Nanobody substitutions against a BrnT family toxin

The site on this BrnT family toxin from Rhodobacterales sets acidic side chains right beside hydrophobic ones, with a beta strand nearby. A binder has to cover the nonpolar surface without burying charges that have no partner.

Target sequence: MRFSWDEAKREAVLAKHGIDFVDILPMFAGRLLVIPSHRDEPRWLAIGMVDGLEYAVVFTRRGDELRLISARRAKRNERRHYHAHEP

Starting nanobody: DVQLVESGGGLVQAGGSLGLSCAASGTISSINTMGWYRQAPGKQREMVATSVASGIAYYADSAKGRFTISRDNAKNTVYLQMNSLKPEDTAVYYCNYRARVSVTSREDYWGQGTQVTVSS

Modelled complex:
């Protein structure tokens, strides 16, 4: 699994949410709930866990690469949906 | 609390290859990220590649397809294989060790830097 991001966006998300994209990467090694974004672009929202907490990451695909756009703590309803879809 | 020892820099012709290594010692966290940053004269330090302990890796757009990061977790050592080098890759390359306390709390340690010079 390969990742990319816009560096200015990484810095903005870090300043706003205290989350560095580098530190969220382990989320993608575990179970994810992936849903489409509401935008016209092919964007997705991934919900997963790091260190026992749920996070939400917006991404798009570039070939075999995931391009990270945004990251934040998952909202209460997103956390509920994540746990309701366990296999 | 963490010491980093870098090696592998030098002078190489454009199109050539160079391997960097960095060994971490001291108080090593099981939750860590190691990586390589670089800084060219007059520019800000930029991330080149990072690897979490599980093997997930990130590459900056400028490094993709040409550079490969790898780790030996038993030796707490990270490697950067740089191929198809260009004059634009000329910089001081710094090893980074990041101990993550949480997704929102981290400590960074830096190596002394190693010069990579790519001649045209």
């Amino acid at each position: 699994m390969r990742f990319s991001w816009d560096e200015a966006k990484r810095e903005a998300v870090l300043a706003k949410h205290g989350i560095d994209f580098v530190d969220i990467l382990p989320m993608f090694a575990g179970r994810l709930l992936v849903i489409p974004s509401h935008r016209d672009e092919p964007r997705w929202l991934a919900i997963g866990m790091v260190d026992g907490l749920e996070y939400a990451v917006v991404f798009t695909r570039r070939g075999d690469e995931l391009r990270l756009i945004s990251a934040r703590r998952a909202k209460r309803n997103e956390r509920r949906h994540y746990h309701a879809h366990e296999p | 609390d963490v010491q980093l020892v870098e090696s592998g820099g030098g002078l190489v012709q454009a199109g050539g290859s160079l391997g960097l290594s960095c060994a971490a010692s001291g108080t090593i966290s099981s939750i860590n990220t190691m990586g390589w940053y670089r800084q060219a004269p007059g520019k800000q330090r930029e991330m080149v590649a990072t690897s979490v302990a599980s093997g997930i890796a990130y590459y900056a757009d400028s490094a993709k397809g040409r550079f490969t990061i790898s780790r030996d977790n038993a030796k707490n050592t990270v490697y950067l294989q740089m191929n198809s080098l260009k004059p634009e890759d000329t910089a001081v390359y710094y090893c980074n060790y990041r101990a993550r306390v949480s997704v929102t709390s981290r400590e960074d340690y830096w190596g002394q830097g190693t010069q990579v010079t790519v001649s045209s």

All structures and binding effects here came from computation, not from experiment. Numbering is sequential along each chain, not an antibody scheme. Every substitution was made in the nanobody and compared with the parent, meaning the best design up to that point.

1. Arg100Asn with Ser102Tyr was predicted to weaken binding greatly. In the parent, CDR3's Arg100 lay against target Asp23 and formed a salt bridge with target Asp51, which Ser102 only grazed. Asparagine is short and neutral, so losing that bridge was a likely cost, though the bulky tyrosine may have contributed. No reliable pose emerged.

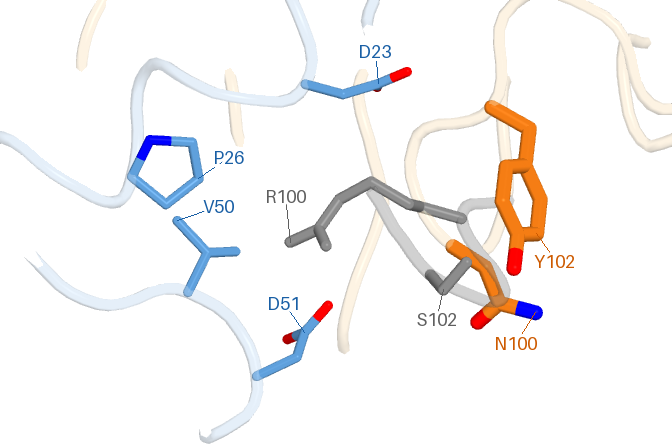
Arg100Asn and Ser102Tyr overlaid on the parent's pose near target Asp23 and Asp51, with old side chains gray, new ones orange and target residues blue. The close-ups each come from a single predicted structure, whose polar contacts are dashed; some don't hold up in repeat predictions, and the text doesn't count them.

2. Tyr59Lys and Val103Glu sent computed binding sharply down and left the pose uncertain. Tyr59 in CDR2 had hardly touched target Phe3, but Val103 in CDR3 had nestled against target Ile19, Ile24, Val50 and Tyr55. Burying a carboxylate there would cost hydration, making glutamate the likelier culprit.

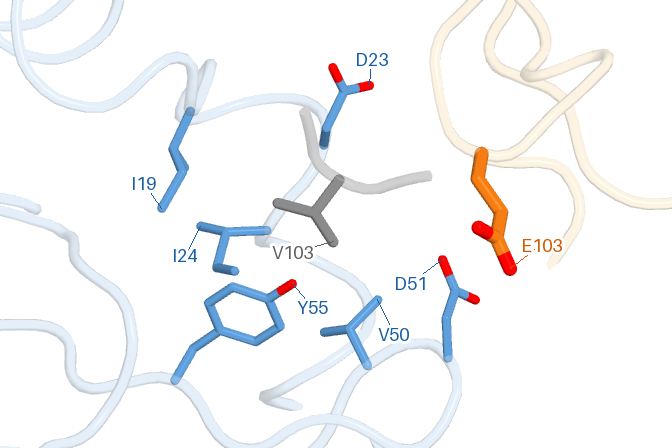
Val103Glu overlaid on the parent's pose among target Ile19, Ile24, Val50 and Tyr55.

3. For Tyr58Arg, Arg98Gly and Arg100Tyr, the predicted effect was strongly negative. Tyr58 had covered target Phe3, Ser4 and Trp5, hydrogen bonding to the last, while Arg98 had paired with target Asp20 and Asp23. An aromatic contact and two bridging arginines went at once, so the unresolved pose could not be traced to one substitution.

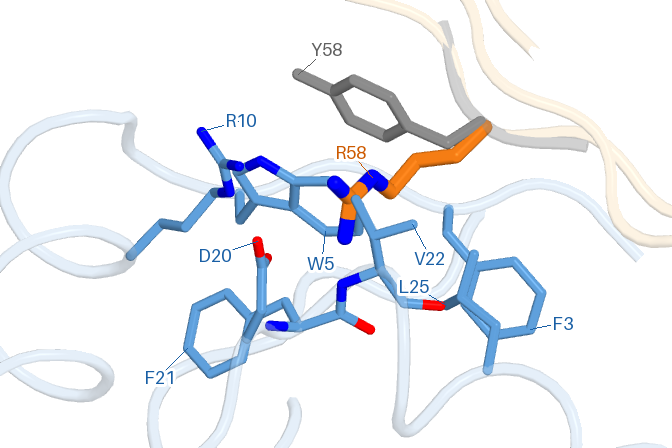
Tyr58Arg overlaid on the parent's pose near target Phe3 and Trp5.

4. With Arg100His and Ser102Asn, predicted affinity was much lower, and no dependable pose was found. Histidine is shorter than arginine and mostly uncharged, so it probably could not maintain the bridge to target Asp51.

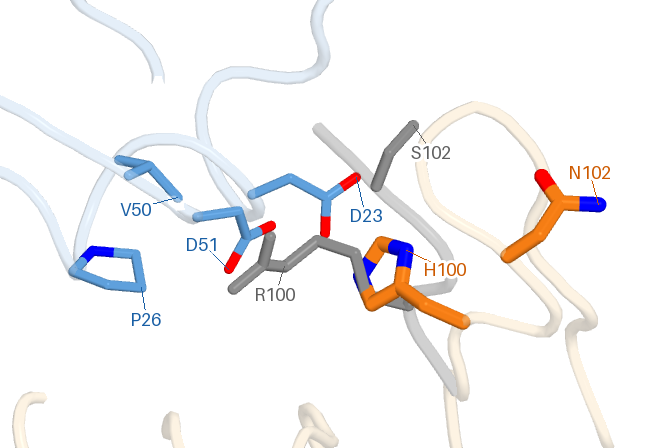
Arg100His and Ser102Asn overlaid on the parent's pose near target Asp23 and Asp51.

5. Ile56Val, Arg98Asn and Val103Glu together were predicted to weaken binding severely. They trimmed a CDR2 side chain resting on target Phe3, Leu25 and Ala29, removed the charge facing target Asp20 and Asp23, and again offered an acid to the hydrophobic patch. Any of these could have unsettled the pose.

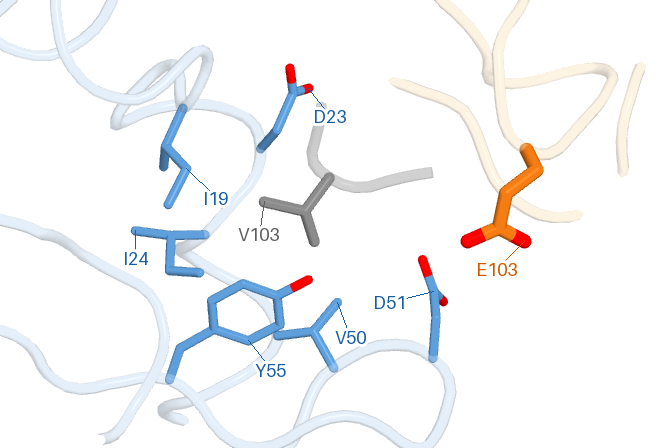
Val103Glu overlaid on the parent's pose beside target Ile19, Ile24 and Val50.

6. Thr33Ala with Ala57Thr left computed binding about level, and the parent was kept. In CDR1, alanine only brushed target Val22, where threonine had packed. Position 57 stayed at the fringe of target Met1, Arg2 and Phe3 with either side chain. Both contacts seemed peripheral.

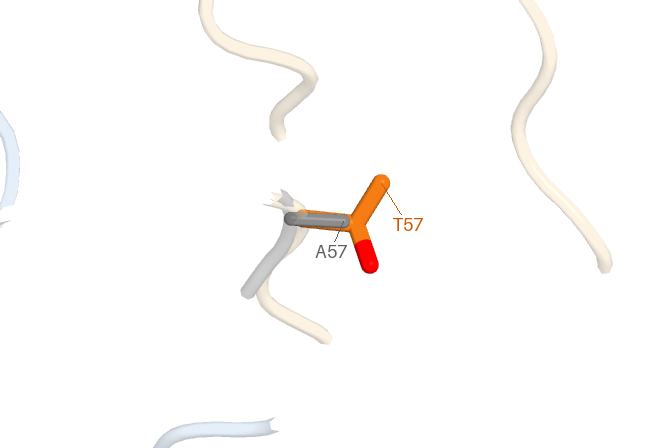
Ala57Thr, with no target residue close enough to be drawn.

7. The predicted effect of Arg100Ser and Arg106Leu was negative. Arg106, also in CDR3, had formed a salt bridge with target Asp23 and a hydrogen bond to the backbone of target Gly18. Leucine's side chain can do neither, and serine was presumably too short to reach target Asp51. The pose was undetermined.

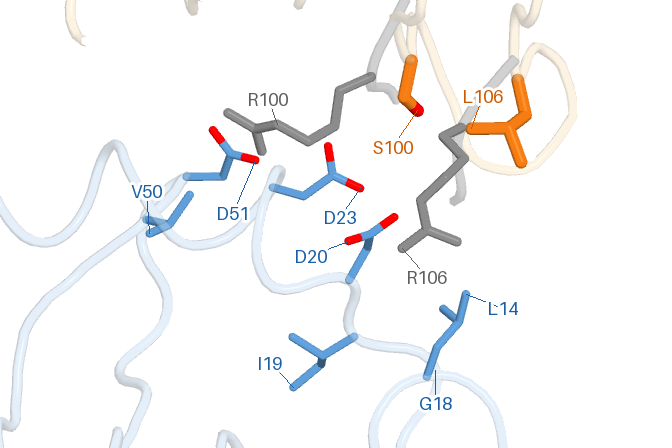
Arg100Ser and Arg106Leu overlaid on the parent's pose near target Gly18, Asp23 and Asp51.

8. After Tyr58Phe and Arg106Ile, computed binding fell steeply, with no trustworthy pose. Phenylalanine kept the ring that had met target Trp5 but lacked the hydroxyl. The larger chemical change was isoleucine, which had nothing polar to offer target Gly18 or Asp23.

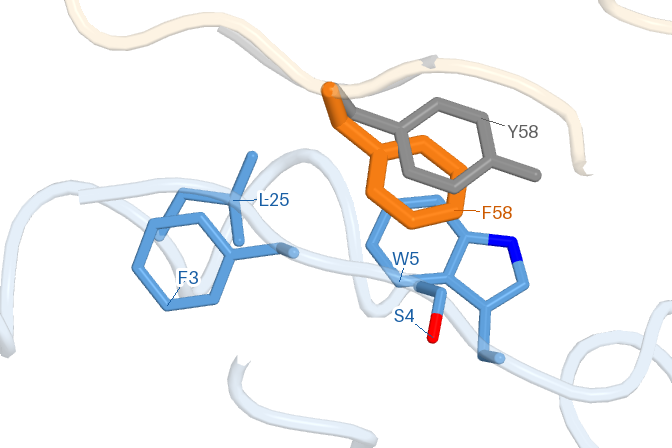
Tyr58Phe overlaid on the parent's pose beside target Phe3, Ser4 and Trp5.

9. Thr33His with Ala99Ser was predicted to strengthen binding greatly, and this design became the parent. Where threonine had touched target Val22, histidine packed against target Asp23 and hydrogen bonded to it. Position 99 in CDR3 had no consistent target contact before or after. The nanobody's Arg100 gained a bridge to Asp23 and its Thr50 met Val22, while Tyr58 lost its hydrogen bond and some packing. Neither substitution was tested alone, so the credit could not be divided.

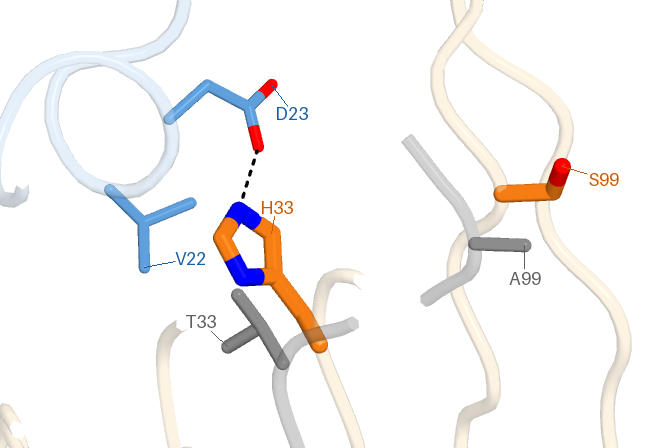
Thr33His and Ala99Ser with target Val22 and Asp23.

10. Ala53Gly, Ile56Leu and Ala57Ile, all in CDR2, raised predicted affinity and were carried forward. Leu56 kept the contacts with target Phe3 and Leu25 and added Met1. Ile57 formed backbone hydrogen bonds with target Met1 and Phe3, and the nanobody's Gly55 formed one with Met1, although Arg100's extra bridge disappeared. This resembled strand pairing, which beta-branched isoleucine tends to favor. Gly53 stayed off the target but may have let the loop adjust.

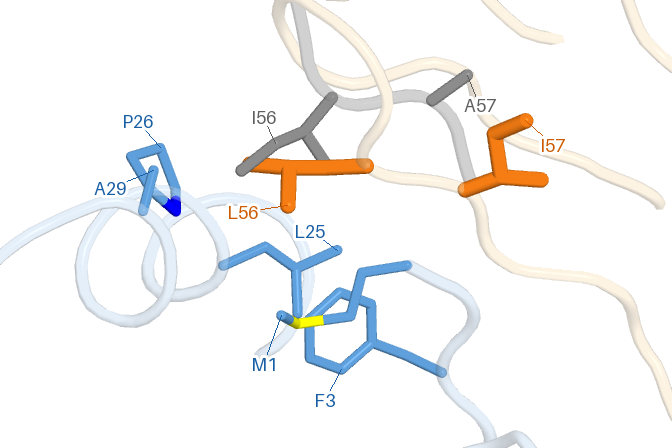
Ile56Leu and Ala57Ile beside target Met1, Phe3 and Leu25.

11. With Val52Thr and Arg100Lys, computed binding went far down. Val52 in CDR2 had packed against target Leu25 and Pro26, whereas the more polar threonine barely reached Leu25. The nanobody's Gly55 also lost its backbone bond. Lysine preserved the bridge to target Asp51, which pointed toward position 52, though without clearing the lysine.

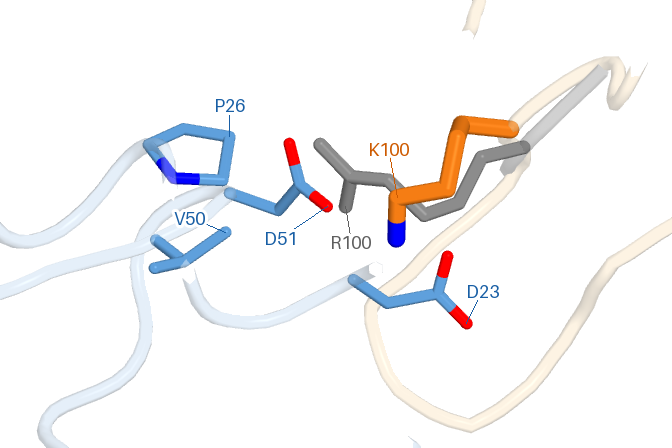
Arg100Lys near target Asp23 and Asp51.

12. Arg98Tyr, Arg100Gln and Arg106Leu gave much lower predicted affinity and no credible pose. All three positive charges facing target Asp20, Asp23 and Asp51 were gone. Any relief of the repulsion between Arg98 and target Arg10 was apparently too small to compensate.

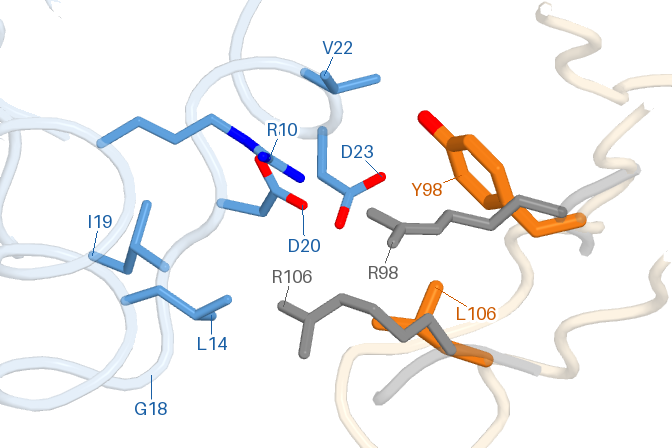
Arg98Tyr and Arg106Leu overlaid on the parent's pose near target Arg10, Asp20 and Asp23.

13. For His33Thr with Val101Thr, the predicted effect was positive, and this design became the parent. The restored Thr33 gave up the hydrogen bond to target Asp23 and only skimmed target Val22. Position 101 in CDR3 barely met target Asp51 either way. The contacts did not explain the gain, but histidine was evidently not essential.

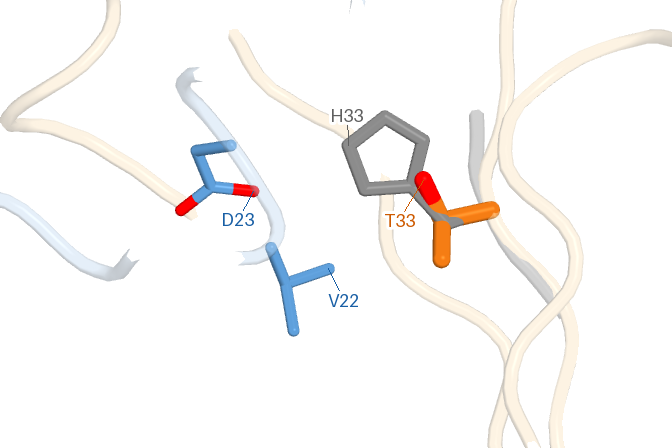
His33Thr beside target Val22 and Asp23.

14. Ile57Ala and Arg106Tyr were predicted to weaken binding substantially, leaving no settled pose. Alanine may have loosened the backbone pairing with target Met1 and Phe3, and tyrosine could not replace the salt bridge to target Asp23.

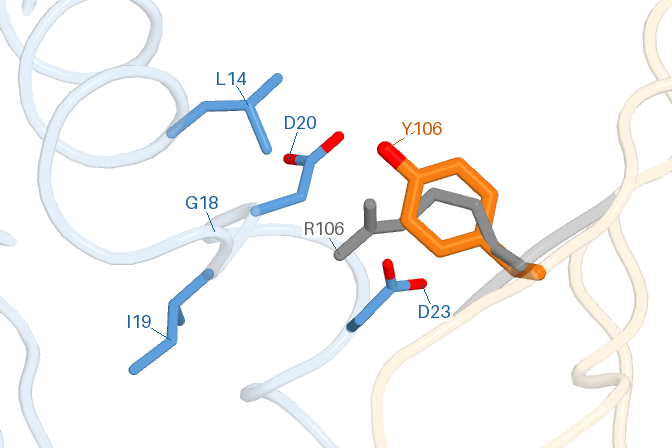
Arg106Tyr overlaid on the parent's pose near target Gly18 and Asp23.

15. Ser102Asp, Thr104Ser and Arg106Asn drove computed binding sharply down, and the pose was again unclear. The design put an acid near target Asp51, removed a methyl from the residue touching target Gly18, and dropped a charge partner of target Asp23. Making CDR3 more negative probably suited this acidic surface poorly.

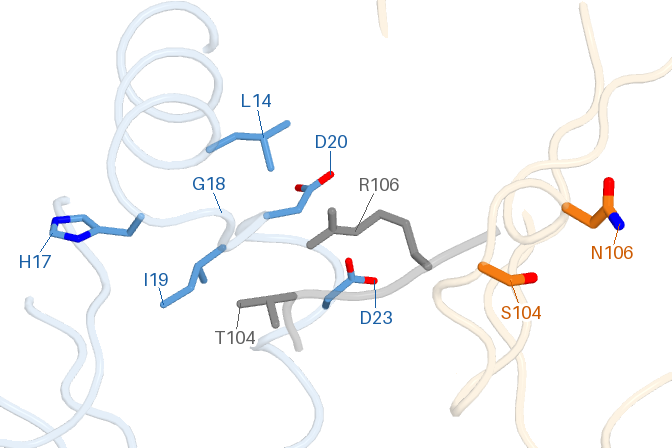
Arg106Asn and Thr104Ser overlaid on the parent's pose near target Gly18 and Asp23.

16. With Ile57Thr and Ser102Thr, predicted affinity was lower. Thr57 kept both backbone bonds to target Met1 and Phe3, and position 102 still only grazed target Asp51, so the contacts offered no clear reason.

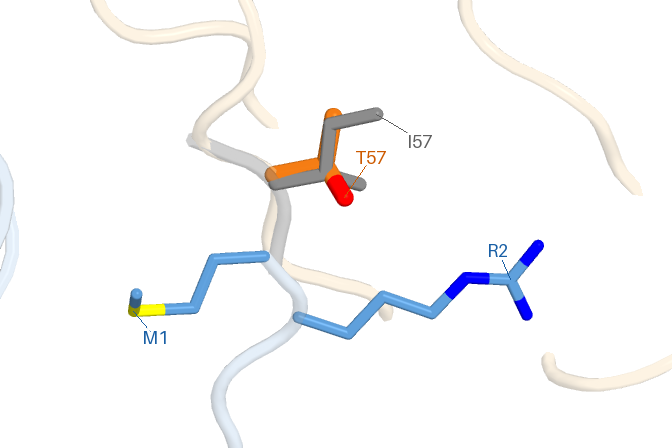
Ile57Thr beside target Met1 and Arg2.

The best overall was design 13, which carried Ala53Gly, Ile56Leu, Ala57Ile, Ala99Ser and Val101Thr. Its interface was confidently modelled, and its predicted binding was far stronger than the starting nanobody's.

Final sequence: DVQLVESGGGLVQAGGSLGLSCAASGTISSINTMGWYRQAPGKQREMVATSVGSGLIYYADSAKGRFTISRDNAKNTVYLQMNSLKPEDTAVYYCNYRSRTSVTSREDYWGQGTQVTVSS

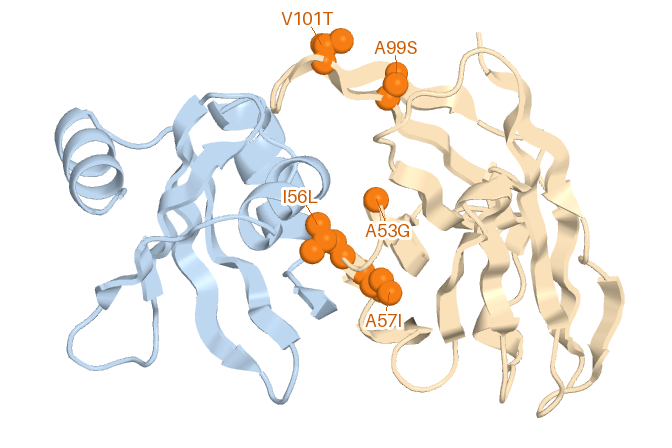
The final complex, with the target pale blue, the nanobody pale orange and side chains that differ from the start as orange spheres.

Since substitutions always came in groups, the lessons for single positions are inferences. In CDR3, the predictions favored arginines at 98, 100 and 106, facing target Asp20, Asp23 and Asp51, and a nonpolar Val103 against target Ile19, Ile24, Val50 and Tyr55. In CDR2, they favored hydrophobic Val52 and Leu56 over target Pro26, Leu25 and Phe3, Tyr58 against target Trp5, and Ile57 pairing its backbone with the target's first strand. The nanobody's framework contacts were never varied: Met47 on target Arg10 and Val22, and Asp61 and Lys64 bridging to target Arg67 and Glu65. The predictions argued against neutralizing any of the three arginines, adding acids at 102 or 103, or making 52 polar.